A minibinder for a MATH domain-containing protein from Gossypium

The target is a MATH domain-containing protein from cotton (Gossypium), or possibly one domain of it: MGALGDSFDIEEFQTDSPLERSLITFDVTATVIKGYEVYQRNADALNKIFQNHAHFADQFQLKDRVFQSNIMNALAEIYLKLESNLGKLELTEIDDILVKVKDMEVTGLELSWLRKTLENQAEIKRVEEGIQESYLKLAKLKKKQRLE

The starting binder has 64 residues: SSLRERVSFFLAMVPYFYEPKFQKLVDYIEELIAELPEEERERYRRMLRRALREWEERQRRERQ

The two are predicted to dock like this:
Amino acid sequence: MGALGDSFDIEEFQTDSPLERSLITFDVTATVIKGYEVYQRNADALNKIFQNHAHFADQFQLKDRVFQSNIMNALAEIYLKLESNLGKLELTEIDDILVKVKDMEVTGLELSWLRKTLENQAEIKRVEEGIQESYLKLAKLKKKQRLE
Amino acid sequence: SSLRERVSFFLAMVPYFYEPKFQKLVDYIEELIAELPEEERERYRRMLRRALREWEERQRRERQ
């Protein structure tokens, strides 16, 4: 609480933009990964991304250091969320993340590996929902087959 | 993020893009603007034109 006790602790000025939120908290604790300043909590995730996809940022088209840091932090946060929760995400959550990934791809980041993982999970969820709907329909039809 | 927030975010980035991929960015922003309510579209198109002038000015200075 002490050194971090301002906006973060109070939740007073929520912003809907993940990049604006990252800017607000940027100075708390930061480190540099492959030339990008990110929060310490995101450093391991960004390192893993570079280890597994060494060239994903080769065509990154933004010149500004602050925009670059915001996008790398947002990417690392997505990575962390998926590492722990991919199978638990609802379709709406997956779709929201996909919008962010597509927006990041517009900046020149090569993220097809991430987008395809999310698309596959969304398809799994759609199939699972279809199976549940079919199961419920079958149960209703079986209830009706009684002769009394 | 709302569609308005996404458009505003990309508009802010326009002056800082490298030239080879710039048209892809512009095309994407125009697609997002077209999804806004009709009465708002011209306002955002004006903002895009202003951002494009800023980008051209930065390119001209960098070539000097």

The site on the target combines a loop, running from Gln61 through Leu62 and Lys63 to Asp64, with two helical stretches. One carries Phe67 and Ile71, and the other sets the acidic Asp103 among Val99, Val106 and Thr107. The binder meets this surface with its first helix, the loop that follows, and parts of its second and third helices. All structures and effects on binding described here are computed, not measured. Each design makes one replacement in the baseline, the best sequence up to that point.

F17L changes a binder loop residue that rests against the target's Gln61, Leu62 and Thr107. The design ranks worse than the start. Leucine only grazes the target loop, the binder shifts, and its Phe10 loses contact with target Val106. The smaller side chain probably cannot fill the space between loop and helix as the ring does.

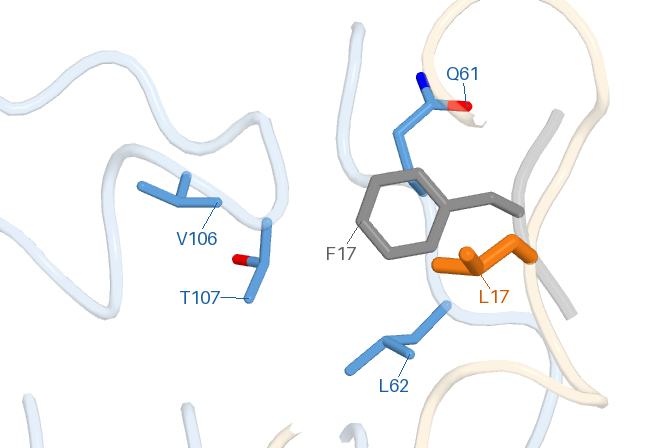
F17L, with the old side chain in gray, the new one in orange, and target residues Gln61, Leu62, Val106 and Thr107 in blue. Only one of the repeated predictions is pictured each time, with dashes for its possible hydrogen bonds; the text goes by what most predictions agree on, which may be fewer bonds.

F10H replaces a ring in the binder's first helix that lies on target Asp103 and Val106. This design is expected to be a far weaker binder. No reliable bound arrangement emerges, perhaps because histidine is too polar for a place beside valine.

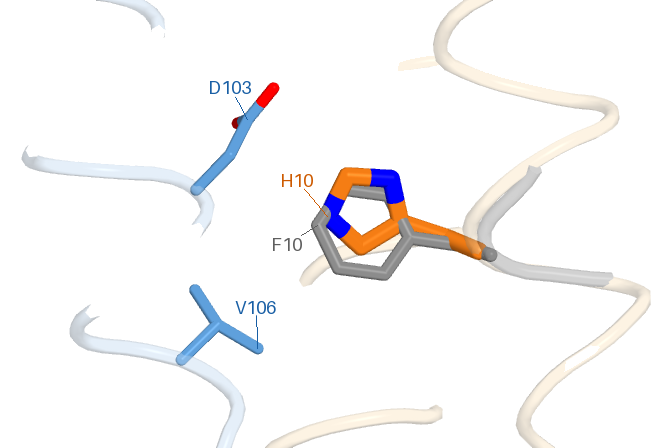
F10H, overlaid on the baseline pose, with target Asp103 and Val106.

K21L removes the charge from a binder loop residue that touches target Gln61. The ranking is about the same, and the baseline stays. Leucine touches the same glutamine in a shifted pose, which suggests that this contact does not need a positive charge.

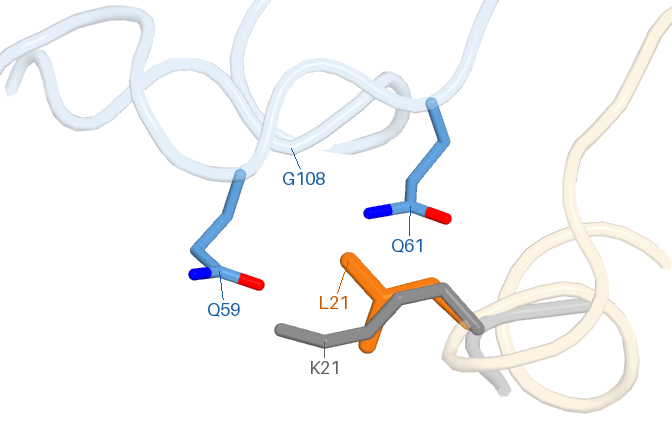
K21L with target Gln59, Gln61 and Gly108.

R6E reverses the charge of binder Arg6, which reaches from the first helix to lie against target Val99 and form a salt bridge with Asp103. The design ranks far worse. It cannot be placed on the target with confidence, plausibly because an attractive ion pair has given way to two repelling acids.

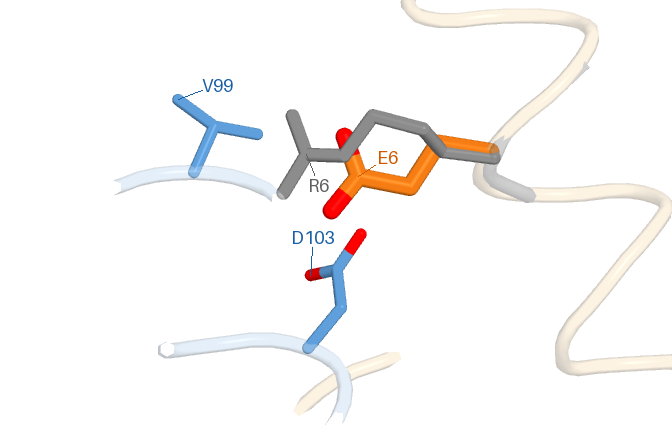
R6E, overlaid on the baseline pose, with target Val99 and Asp103.

F17Y adds a hydroxyl to the binder ring seated against target Gln61, Leu62 and Thr107. It ranks about level with the baseline and is not kept. The pose shifts, but tyrosine retains these contacts and forms a hydrogen bond to the backbone of target Val106. That bond may only repay the cost of taking the hydroxyl out of water.

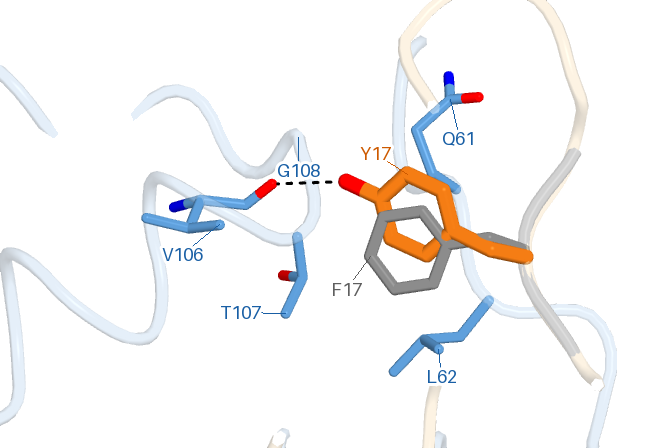
F17Y, with the old binder overlaid on the new pose, beside target Gln61, Leu62, Val106 and Thr107.

E5D shortens an acidic side chain in the binder's first helix that sits near the like charge of target Asp16. Predicted binding is essentially unchanged, and the glutamate stays. In the altered pose the aspartate lies against target Asp6, apparently trading one repulsion for another.

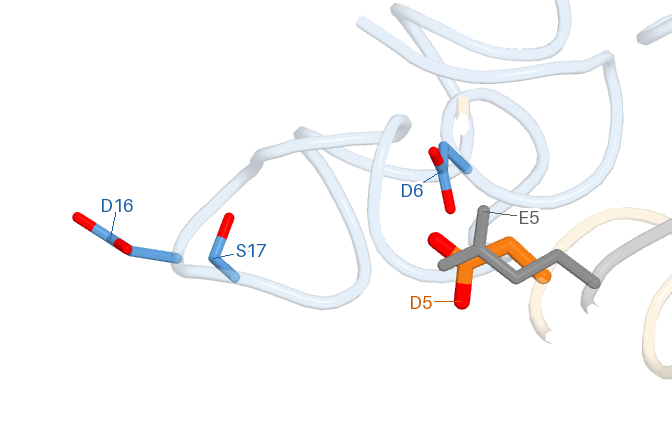
E5D with target Asp6, Asp16 and Ser17.

R6A puts a methyl group in place of the binder side chain that meets target Val99 and Asp103. A far weaker binder is expected, and the model finds no convincing complex. Since alanine brings no repulsion, losing the arginine seems to be damaging in itself.

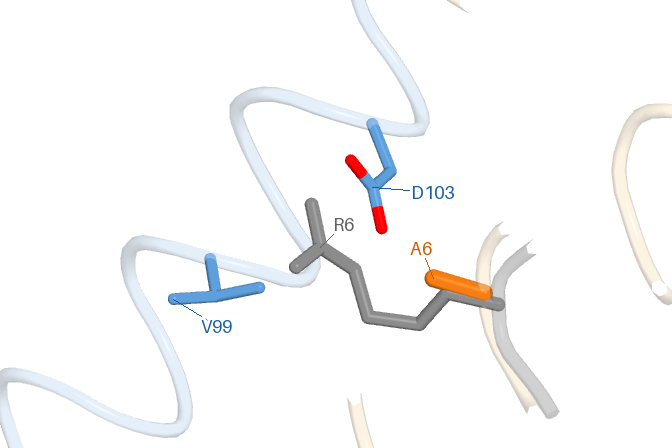
R6A with target Val99 and Asp103.

F9Y alters a ring in the binder's first helix that contacts target Leu19, Phe67 and Ile71. The design ranks better and becomes the baseline. The binder settles differently, with tyrosine keeping only Phe67 of those partners. The contacts do not explain the gain.

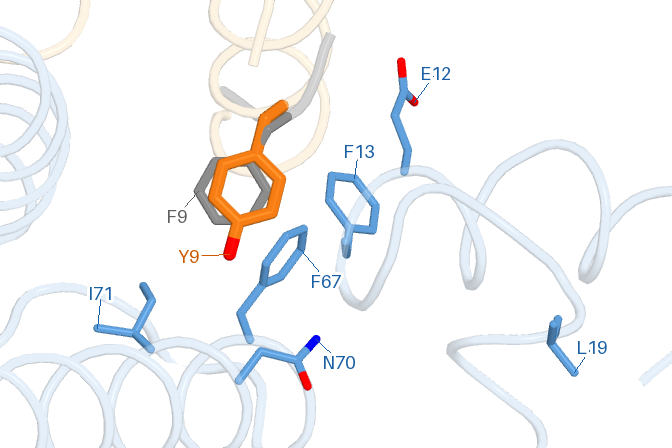
F9Y with target residues including Leu19, Phe67, Asn70 and Ile71.

Y16E changes a binder loop residue whose backbone hydrogen-bonds to that of target Lys63 while its ring lies on Asp64 and Phe67. It ranks worse than the new baseline. Glutamate preserves the bond and both neighbors, but brings a negative charge close to target Asp64, a likely source of the penalty along with the loss of the ring.

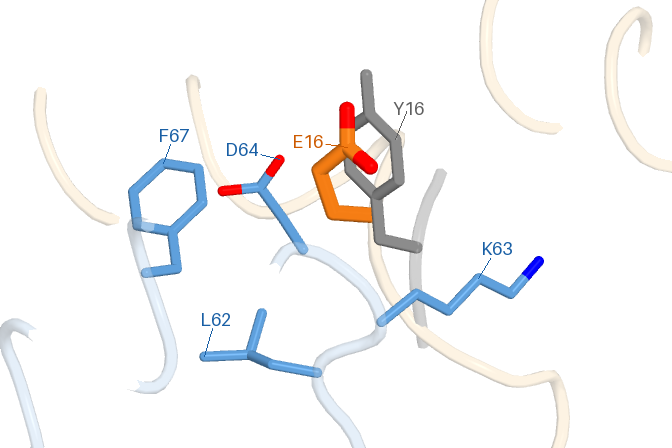
Y16E with target Leu62, Lys63, Asp64 and Phe67.

F10W enlarges the binder ring that faces target Asp103 and Val106. The result ranks far worse and has no dependable pose. Tryptophan may be too bulky here, and together with histidine it suggests that being aromatic is not enough.

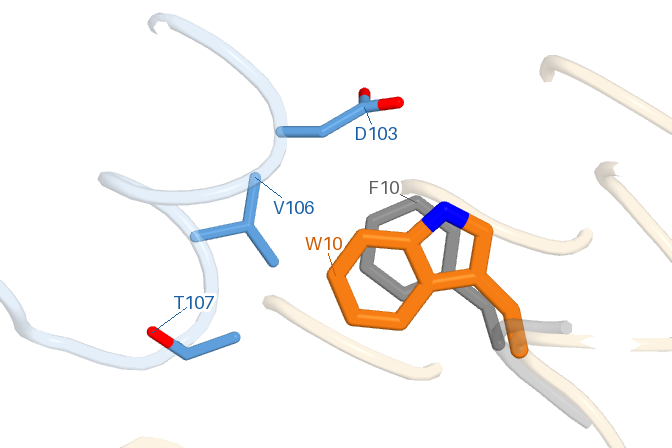
F10W with target Asp103, Val106 and Thr107.

L25E places an acid in the binder's second helix, where leucine just brushes target Val106. The design is expected to be a far weaker binder, and its position on the target is uncertain. So light a contact hardly accounts for the loss. A charge may be costly to bury here, or may disturb the binder's own packing.

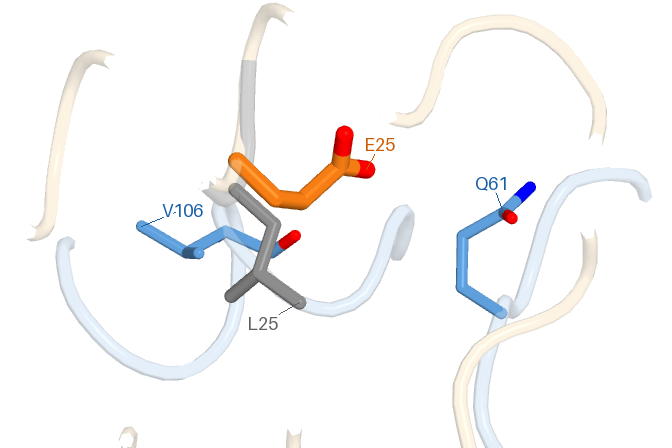
L25E with target Gln61 and Val106.

Y16I puts an aliphatic side chain on the binder residue that pairs with the backbone of target Lys63 and covers Asp64 and Phe67. It ranks far worse, with no trustworthy complex. Because even glutamate keeps the backbone bond, isoleucine's branching next to the main chain may be distorting the loop, on top of removing the ring.

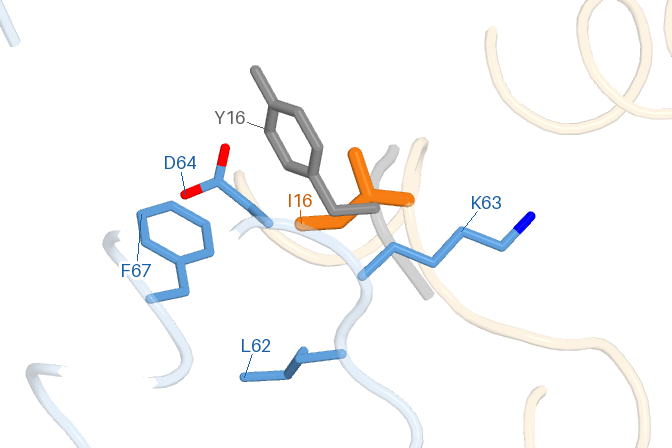
Y16I with target Leu62, Lys63, Asp64 and Phe67.

F10L exchanges the binder ring on target Asp103 and Val106 for a smaller aliphatic group. A stronger binder is expected, and the replacement joins F9Y in the baseline. Leucine makes only glancing contact with those residues, but binder Tyr28 now packs against target Asp103. A compact, nonpolar residue may let the second helix settle closer, without the polarity of histidine or the bulk of tryptophan.

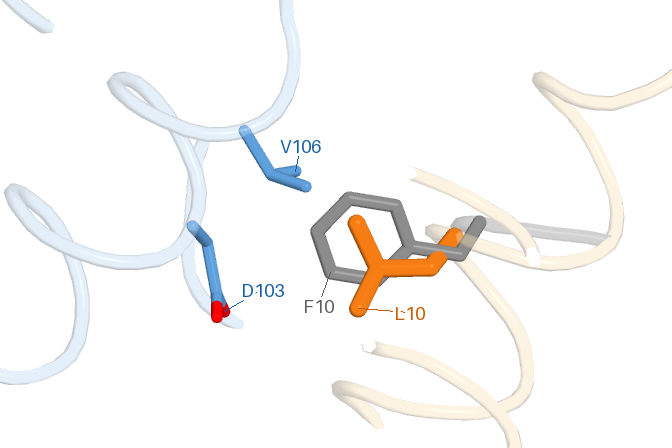
F10L with target Asp103 and Val106.

E62W replaces the glutamate in the binder's third helix that forms a salt bridge with target Lys63. This design ranks worse. Tryptophan lies against the lysine, but that contact apparently does not make up for the ion pair.

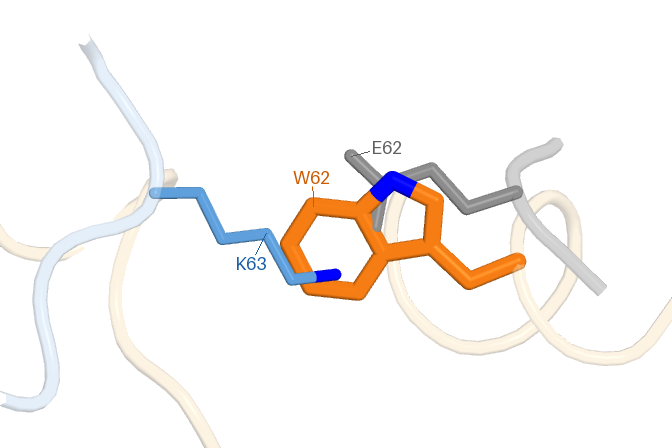
E62W with target Lys63.

L25V shortens binder Leu25, which in the present baseline rests on target Val106. The ranking hardly moves, so leucine stays. Valine scarcely reaches its partner. Set beside the glutamate result, this suggests that nonpolar character matters more here than close contact with the target.

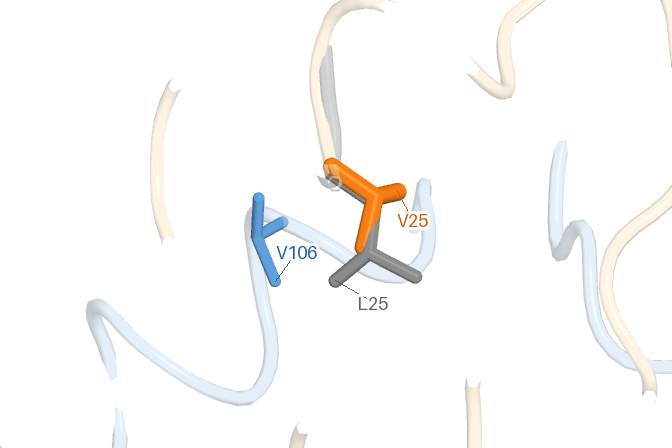
L25V with target Val106.

F17Y is now made in the F9Y/F10L baseline, where binder Phe17 still meets target Gln61, Leu62 and Thr107. Here it is expected to give a weaker binder. Tyrosine keeps the packing and hydrogen-bonds to the backbone of target Val106 and Thr107, so the contacts alone do not explain the drop. In neither background do the added bonds seem to outweigh the cost of accommodating the hydroxyl.

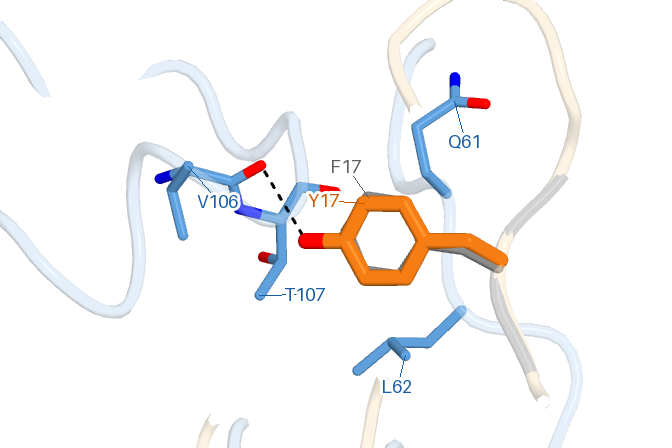
F17Y with target Gln61, Leu62, Val106 and Thr107.

R6H substitutes histidine for the binder arginine that spans target Val99 and Asp103. The design ranks far worse and yields no well-defined binding mode. Histidine is shorter and mostly neutral, so like alanine and glutamate it presumably cannot supply the salt bridge.

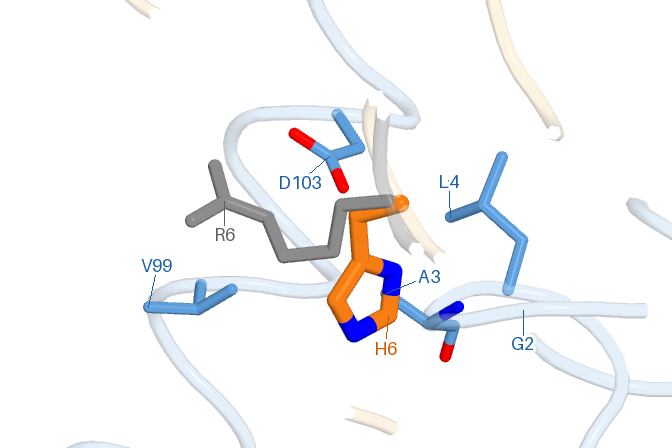
R6H, overlaid on the baseline pose, with target residues including Val99 and Asp103.

P20E replaces a proline in the binder loop that makes only faint contact with target Gln61. It ranks better and is carried into the baseline. Glutamate itself merely skims target Gln59 and Gln61, but neighboring binder Lys21 gains a backbone hydrogen bond to Gln61. Removing the proline's constraint may allow the loop to adjust and make that bond.

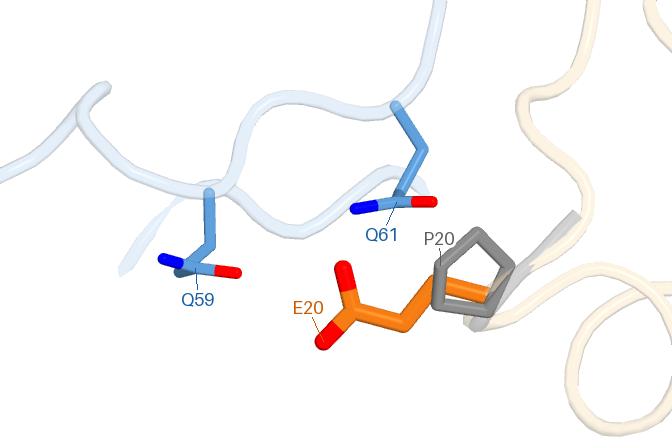
P20E with target Gln59 and Gln61.

Y18G removes the side chain of Tyr18 in the binder loop, which lies on target Gln61 and Lys63 and forms a backbone-to-backbone hydrogen bond with Gln61. The design ranks about the same and is not adopted. Glycine keeps that bond, while binder Lys21 loses its own to Gln61 and gains contact with target Gly108. The main chain seems to matter more than the ring at this position.

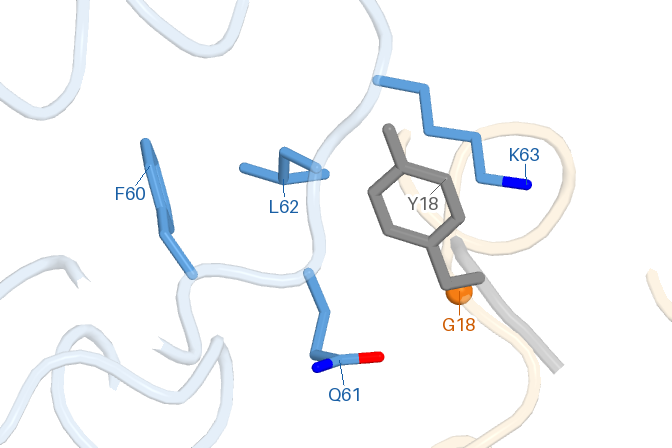
Y18G with target Phe60, Gln61, Leu62 and Lys63.

The best design overall, F9Y/F10L/P20E, ranks far better than the start and has a confidently predicted interface: SSLRERVSYLLAMVPYFYEEKFQKLVDYIEELIAELPEEERERYRRMLRRALREWEERQRRERQ

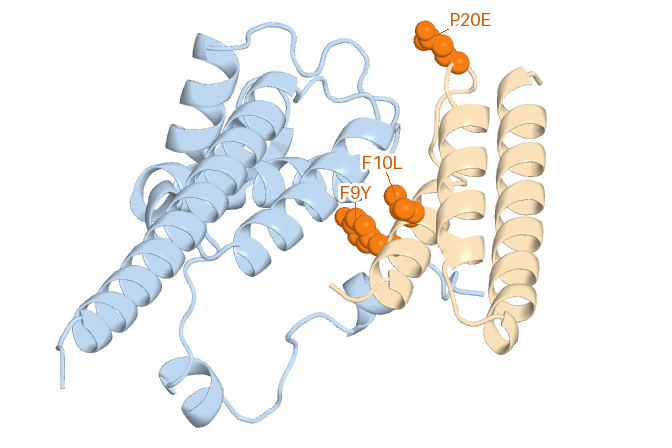
The final complex, with the target in pale blue, the binder in pale orange and the F9Y/F10L/P20E side chains as orange spheres.

Against the target helix bearing Asp103, the predictions favor a binder with arginine at position 6 to form the salt bridge, a compact nonpolar residue such as leucine at position 10, and leucine or valine at position 25. Binder Tyr28 adds a hydrogen bond to the same aspartate, though it is never varied. Around target Phe67 they favor tyrosines at binder positions 9 and 16, alongside the untested Ala12 and Met13.

Along the target loop, the favored binder makes backbone hydrogen bonds from positions 16 and 18, seats phenylalanine at 17, has glutamate rather than proline at 20, and pairs its Glu62 with target Lys63. The side chains at binder positions 18 and 21 appear more forgiving. The predictions argue most strongly against losing the binder's Arg6, or placing histidine or tryptophan at 10, isoleucine at 16 or an acid at 25. They also disfavor an acid at 16, leucine at 17 and tryptophan at 62, and they show no benefit from an extra hydroxyl at 17.